Engineer: What are we looking at, and how does the starting design sit on it?

Analyst: The target is a tetratricopeptide repeat protein from Bacteroidaceae, possibly one domain of a longer chain. Such repeats are helical and often serve as docking surfaces for other proteins.

Target sequence: MPTDYNKAFNYFMKAANEESTESYFCIGNCYLNGLGVEKDEKEAARWFLKAAELGEPDSMFHLAWMYQEGIGVEQNSELSTEYLYKAAEAEWEPAIRIIKGED

The binder is a 72-residue minibinder with three helices.

Starting design: MSLEEILEFLRRRGGGDEFIYLAGEVERYRRLVERLRRDGRVSEEYIRAVEDVLRYFERRLLEALREEAARR

Helices 2 and 3 make its main contacts. On helix 2, the binder's Glu25 hydrogen-bonds to the target's Asn29 and His62, Tyr29 packs on Phe25 and Cys26, and Arg28 and Arg35 form salt bridges with Asp58 and Glu22. On helix 3, Tyr46, Ala49, Val50 and Val53 gather around the target's Phe12, while Tyr56 and Phe57 reach Asn33. All of these structures, and every change in binding we discuss, are a computer model's predictions; nobody has observed them in an experiment.

Engineer: The first variant has two helix 3 swaps, Glu45Tyr and Tyr56Arg. What is at stake?

Analyst: Glu45 packs on the target's Tyr11. Tyr56 packs on Tyr5, Asn33 and Leu35 and hydrogen-bonds to Asn33. The predicted effect is negative, so the start remains the best design so far. The model can't place this variant reliably, so there are no new contacts to read. Perhaps a charged arginine replaces the tyrosine's aromatic packing poorly, but the swaps weren't separated.

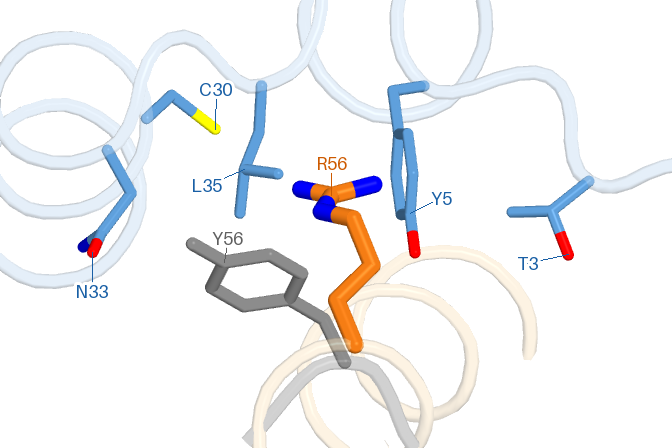
Close-up of Tyr56Arg laid onto the earlier design's pose, with the old side chain gray, the new one orange, and the target's Thr3, Tyr5, Cys30, Asn33 and Leu35 blue. In every panel, a dashed line is a polar contact in that particular model; the discussion ignores those that don't recur across predictions.

Engineer: Next, on helix 2, Tyr29Thr comes with Arg35Met. What do the old residues do?

Analyst: Tyr29 packs on the target's Phe25 and Cys26 and hydrogen-bonds to Asn29; Arg35 pairs with Glu22. Predicted binding is reduced, and the start stays in place. Again the modelled position is too uncertain to interpret. A likely reason is that threonine has no ring and methionine no charge to offer Glu22.

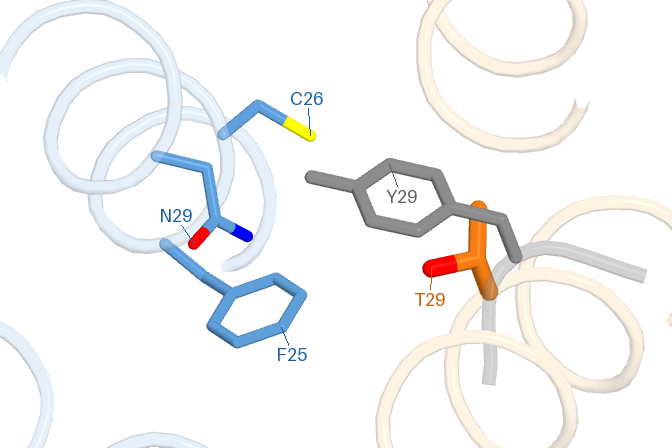
Close-up of Tyr29Thr with the target's Phe25, Cys26 and Asn29.

Engineer: Then Glu25Tyr on helix 2, together with Tyr56Met on helix 3?

Analyst: Glu25 hydrogen-bonds to the target's Asn29 and His62, and Tyr56 has the Tyr5, Asn33 and Leu35 contacts described above. The modelled interface deteriorates, and the start is kept. No trustworthy contacts emerge for either new residue. Methionine can't make the side-chain hydrogen bond that tyrosine made to Asn33, which may be part of the loss.

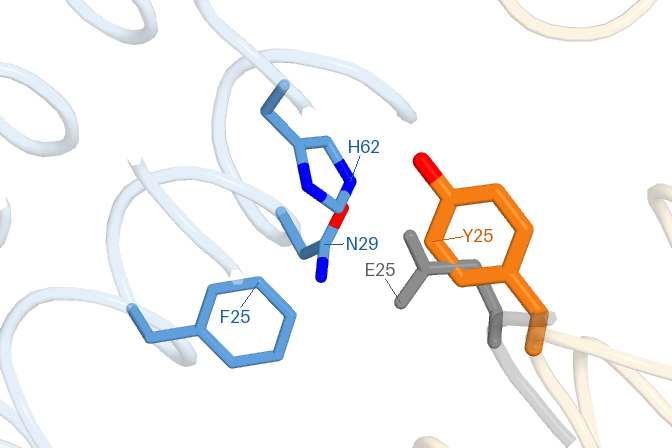
Close-up of Glu25Tyr laid onto the earlier design's pose, with the target's Phe25, Asn29 and His62.

Engineer: What about Leu32Asn on helix 2 with Phe57Lys on helix 3?

Analyst: Leu32 packs on the target's Glu22, and Phe57 packs on Asn29 and Asn33. This pair is expected to hurt, so the start still leads. The variant's placement is unclear too. One plausible cause is the exchange of a greasy aromatic ring for a charged lysine at 57.

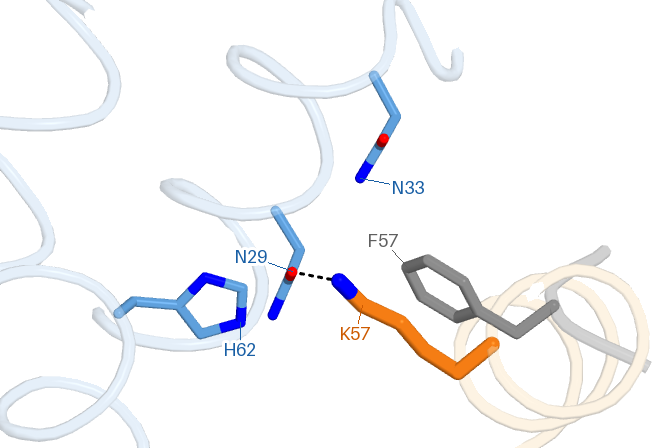
Close-up of Phe57Lys with the target's Asn29, Asn33 and His62.

Engineer: Two neighbours on helix 2 now: Ile20Phe and Tyr21Trp. Do they touch the target at all?

Analyst: Ile20 has no steady contact, and Tyr21 only grazes Asn29, Leu32, Asn33 and His62. Predicted affinity increases, and this variant becomes the best design so far. Trp21 now packs on the target's Trp65, while Phe20 still finds no lasting partner. Elsewhere, the binder's Leu7 gains packing on Leu84. The larger aromatic at 21 probably contributes, though the pair was only tried together.

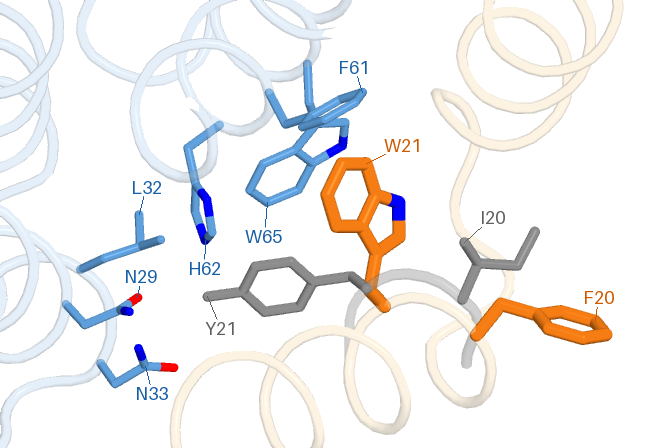
Close-up of Tyr21Trp and Ile20Phe with the target's Asn29, Leu32, Asn33, Phe61, His62 and Trp65.

Engineer: Building on that, Leu7Met on helix 1 and Tyr29Ile on helix 2?

Analyst: Leu7 packs on the target's Leu84; Tyr29 packs on Phe25 and hydrogen-bonds to Asn29. The predicted effect is negative, and the design with Phe20 and Trp21 is retained. No dependable pose comes back. Isoleucine, like threonine earlier, lacks both the ring and the hydroxyl of tyrosine, which may matter here.

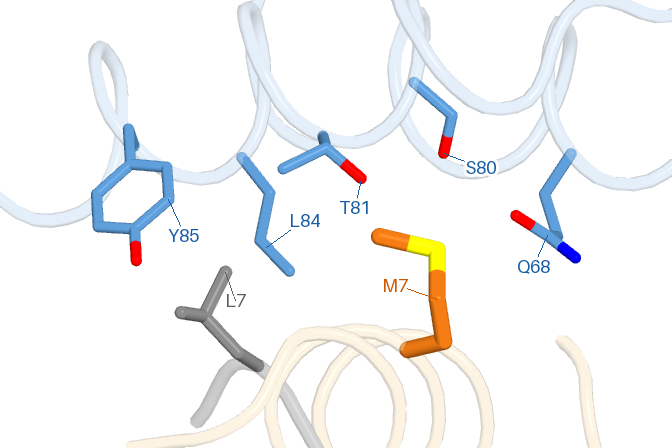
Close-up of Leu7Met laid onto the earlier design's pose, with the target's Gln68, Ser80, Thr81, Leu84 and Tyr85.

Engineer: Tyr56Met returns, this time beside Phe57Tyr. What does the pair replace?

Analyst: Tyr56 packs on the target's Tyr5, Asn33 and Leu35, and Phe57 on Asn29 and Asn33. Predicted binding is sharply reduced, so the best design so far doesn't change. The model gives no clear view of the new side chains. Losing the ring at 56 may again be costly, but the share due to Phe57Tyr is unknown.

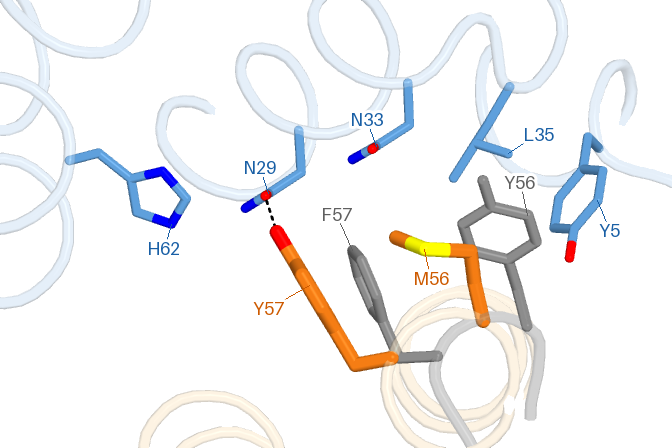
Close-up of Tyr56Met and Phe57Tyr with the target's Tyr5, Asn29, Asn33, Leu35 and His62.

Engineer: Now two acidic positions: Glu25Lys on helix 2 and Glu45Asp on helix 3?

Analyst: Glu25 hydrogen-bonds to the target's His62, and Glu45 packs on Tyr11. The modelled interface deteriorates, and both swaps are dropped. The new contacts can't be resolved. Lysine reverses the charge at 25, a bigger chemical change than shortening Glu45 to aspartate, so it is the likelier problem, though that is unproven.

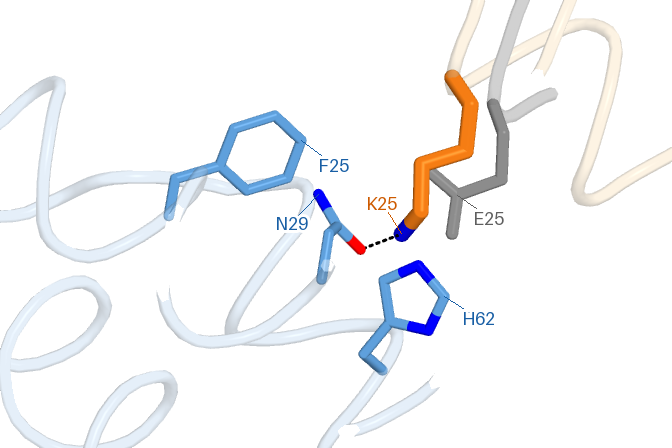
Close-up of Glu25Lys with the target's Phe25, Asn29 and His62.

Engineer: On helix 1, Phe9Arg and Leu10Phe put a charge and a ring side by side. What was there?

Analyst: Phe9 has no steady contact, while Leu10 packs on the target's Leu84. The pair is expected to help, and it is carried forward. Phe10 packs on Phe61, Ala64, Trp65, Gln68, Leu84 and Ile98; Arg9 packs on Gly101 and hydrogen-bonds to its backbone. Leu7 loses Leu84, and Tyr46 loses a hydrogen bond to the backbone of Ser23. A large aromatic seems well suited to that mostly nonpolar patch.

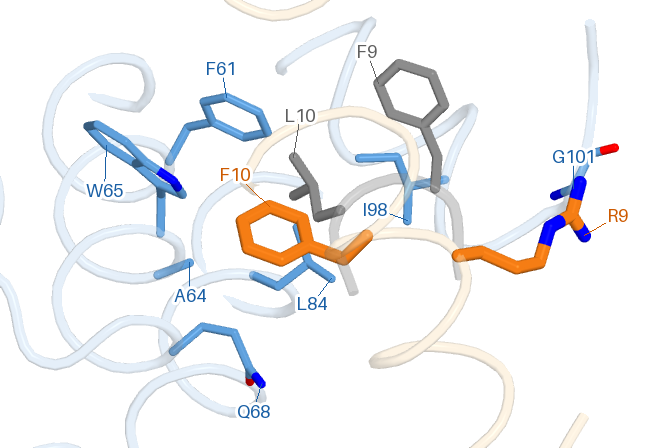
Close-up of Leu10Phe and Phe9Arg with the target's Phe61, Ala64, Trp65, Gln68, Leu84, Ile98 and Gly101.

Engineer: Back on helix 3, what do Val50Phe and Asp52Leu displace?

Analyst: Val50 packs on the target's Phe12, and Asp52 on Thr3. Predicted affinity decreases by a wide margin, so neither swap is kept. Yet Phe50 holds Phe12 and adds Glu22 and Cys26, and Leu52 packs on Asp4 and Tyr5. The one listed loss is Tyr46's packing on Phe12. These contacts don't account for so large a drop.

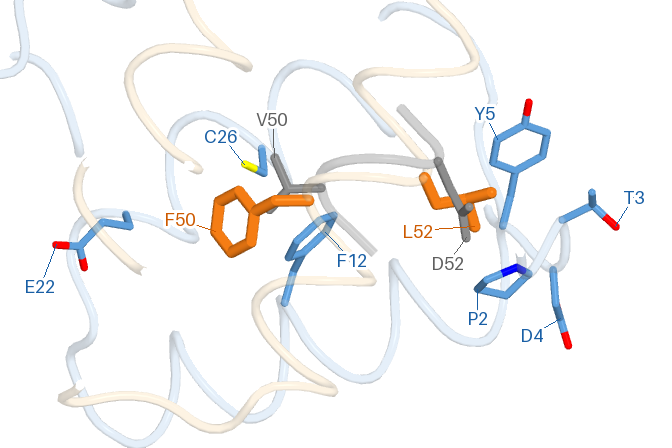
Close-up of Asp52Leu and Val50Phe with the target's Pro2, Thr3, Asp4, Tyr5, Phe12, Glu22 and Cys26.

Engineer: Met1Pro at the loose start of the chain, with Tyr46Asp on helix 3?

Analyst: Met1 only brushes Ile98 to Gly101, whereas Tyr46 packs on the target's Tyr11, Phe12 and Ala15. Predicted binding is improved, and this becomes the best design so far. Asp46 keeps Tyr11 and forms a salt bridge with Lys14. Arg9 also gains packing on Ile98 and a hydrogen bond to the backbone of Ile99, though Tyr29, Glu45 and Ala49 each lose a contact and Arg13 moves close to the like-charged Arg97. The new charge pairing with Lys14 is a reasonable explanation, but Met1Pro can't be ruled out.

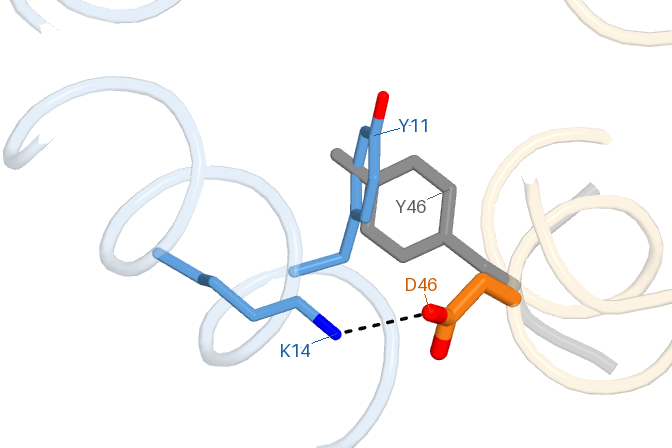
Close-up of Tyr46Asp, the old binder laid onto the new pose, with the target's Tyr11 and Lys14.

Engineer: Gly15Ile, in the loop after helix 1, and Val50Leu?

Analyst: Gly15's backbone hydrogen-bonds to the target's Trp65, and Val50 packs on Tyr11 and Phe12. The predicted effect is strongly negative, and the previous design stands. Ile15 has no steady contact, while Leu50 adds Ala8 to its partners. Tyr29 and Leu32 gain Phe12, but Arg9 loses its hold on Ile98. The missing Trp65 hydrogen bond may contribute; which swap does more harm is open.

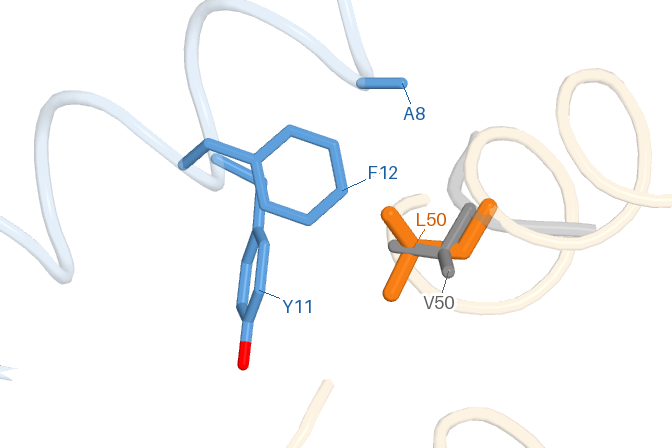
Close-up of Val50Leu with the target's Ala8, Tyr11 and Phe12.

Engineer: Arg13His on helix 1 and Gly16Pro in the loop. Arg13 looks busy, doesn't it?

Analyst: It does. It packs on the target's Ile98, Glu102 and Asp103, forms a salt bridge with Asp103 and hydrogen-bonds to the backbone of both acidic residues, but lies near the like-charged Arg97. Gly16 barely meets Trp65. Predicted binding is essentially unchanged, and the swaps are not adopted. His13 packs on Phe61 and Ile98, and Pro16 on Trp65, while Phe20 loses Phe61 and Phe57 loses Leu35. Gains and losses may simply offset each other.

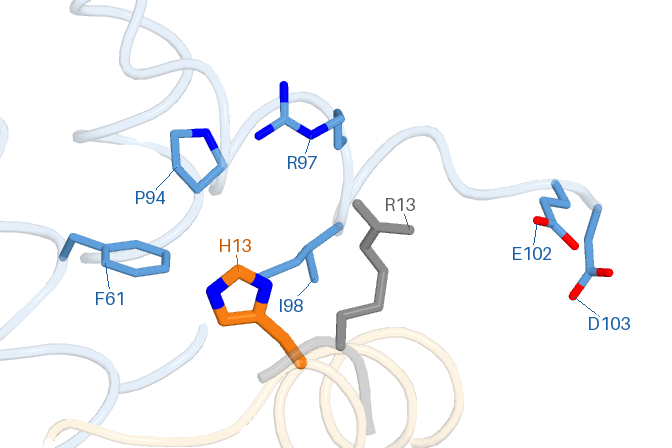
Close-up of Arg13His with the target's Phe61, Pro94, Arg97, Ile98, Glu102 and Asp103.

Engineer: A small one: Gly14Ala on helix 1, with Arg72Gln at the chain's end?

Analyst: Neither old residue has a steady contact. The modelled interface improves, and the variant is now the best design so far. Ala14 packs on the target's Trp65; Gln72 still touches nothing lasting. The added methyl group is the more likely source of the gain, by inference only.

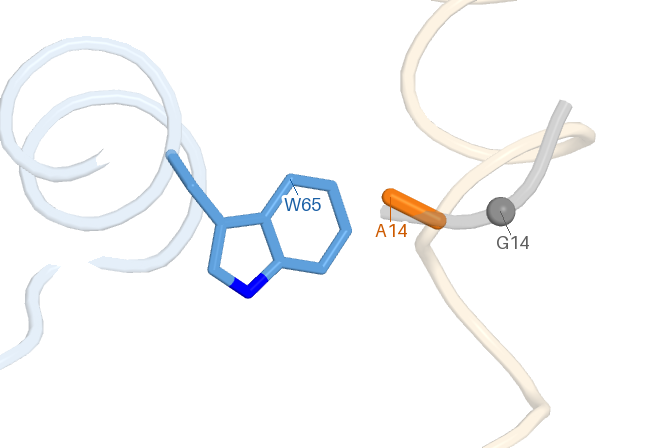
Close-up of Gly14Ala with the target's Trp65.

Engineer: Arg13 again, now as Arg13Leu, and again with Gly16Pro?

Analyst: Arg13 packs on the target's Arg97 and Ile98 and hydrogen-bonds to the backbone of Glu102, still close to Arg97's like charge. Gly16 has no steady contact. Predicted affinity stays level, and the best design so far is left alone. Leu13 keeps only Ile98, and Pro16 finds no stable partner. Losing the polar contact may be balanced by relief from Arg97.

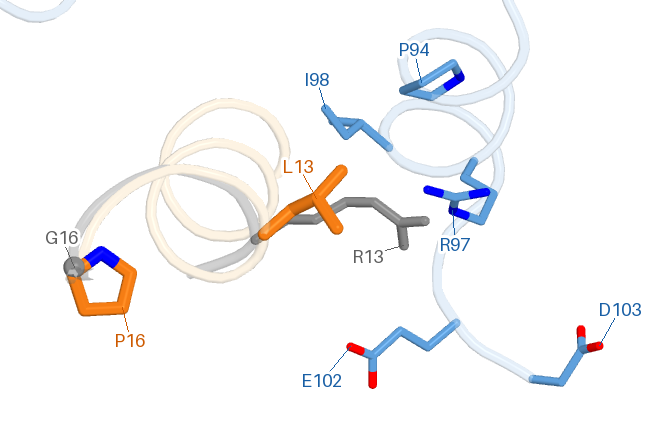
Close-up of Arg13Leu and Gly16Pro with the target's Pro94, Arg97, Ile98, Glu102 and Asp103.

Engineer: Does Gly16Pro fare differently beside Ile6Val on helix 1?

Analyst: Ile6 packs on the target's Tyr85, and Gly16 has no steady contact. The pair is expected to hurt, and it is set aside. Val6 packs on Ile99 instead, and Pro16 on Trp65. Arg13 gains a salt bridge with Asp103, but Leu7 loses Ser77 and its backbone hydrogen bond to Gln68. Since Gly16Pro was neutral in two other pairs, the smaller valine is the likelier cause.

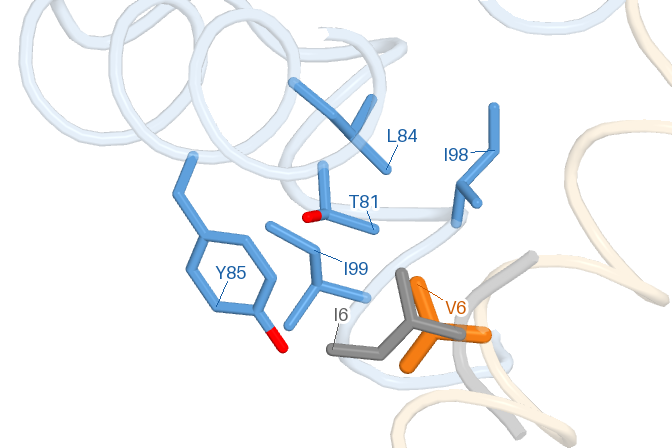
Close-up of Ile6Val with the target's Thr81, Leu84, Tyr85, Ile98 and Ile99.

Engineer: And Arg9Tyr on helix 1 with Tyr56Thr on helix 3?

Analyst: Arg9 packs on the target's Ile98 and Gly101 and hydrogen-bonds to the backbone of Ile98 and Ile99. Tyr56 packs on Tyr5 and Leu35. Predicted binding is greatly reduced, so the best design so far survives. The whole pose shifts: Tyr9 has no steady contact, and Thr56 keeps only Tyr5, by packing and a hydrogen bond. Leu7 and Phe10 also change partners. Losing arginine's polar contacts may be one cause, but the pair doesn't isolate it.

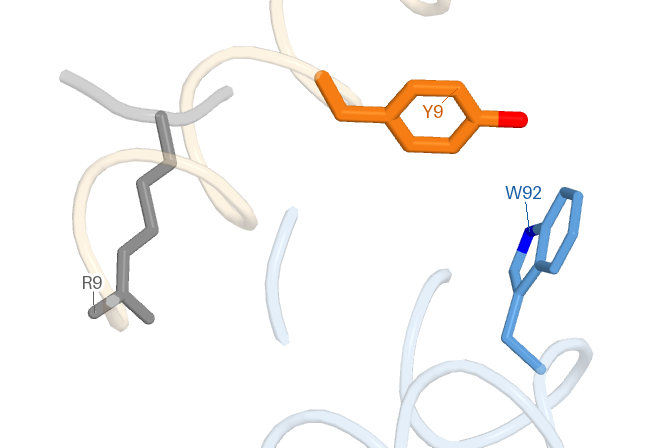
Close-up of Arg9Tyr, the old binder laid onto the new pose, with the target's Trp92.

Engineer: Which design finishes on top, and what does it teach about this target?

Analyst: The overall best is the one with Gly14Ala and Arg72Gln added to Ile20Phe, Tyr21Trp, Phe9Arg, Leu10Phe, Met1Pro and Tyr46Asp. Its predicted binding is far better than the start's.

Final design: PSLEEILERFRRRAGGDEFFWLAGEVERYRRLVERLRRDGRVSEEDIRAVEDVLRYFERRLLEALREEAARQ

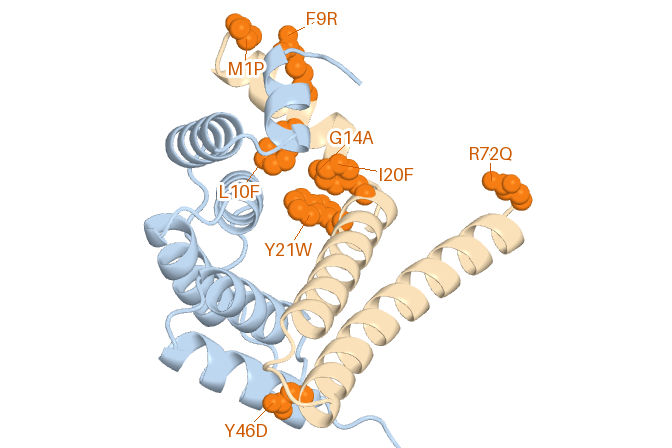
The whole final complex, with the target pale blue, the binder pale orange, and the side chains that differ from the start as orange spheres.

Analyst: The predictions favor a binder that uses all three helices. On helix 1, they favor a large aromatic at 10 for the nonpolar patch around Phe61, Trp65, Leu84 and Ile98, arginine at 9 for the backbone near Ile98 and Ile99, and a small alanine at 14 against Trp65. On helix 2, Trp21 suits Phe61, His62 and Trp65, Glu25 suits Asn29 and His62, and Tyr29 supplies both a ring and a hydrogen bond. Arg28 and Arg35 answer the target's acidic Glu22, Glu56 and Asp58. On helix 3, aspartate at 46 meets Lys14, and Tyr56 and Phe57 cover the region around Tyr5, Asn33 and Leu35.

What to avoid is less certain, because every swap came with a partner. Still, each variant that replaces Tyr56, Tyr29, Glu25 or Phe57 is predicted to be worse, as are both that enlarge Val50. Position 13 looks tolerant, at least alongside Gly16Pro. Extra contacts alone are a poor guide: Phe50 and Leu52 gain several and still fare far worse.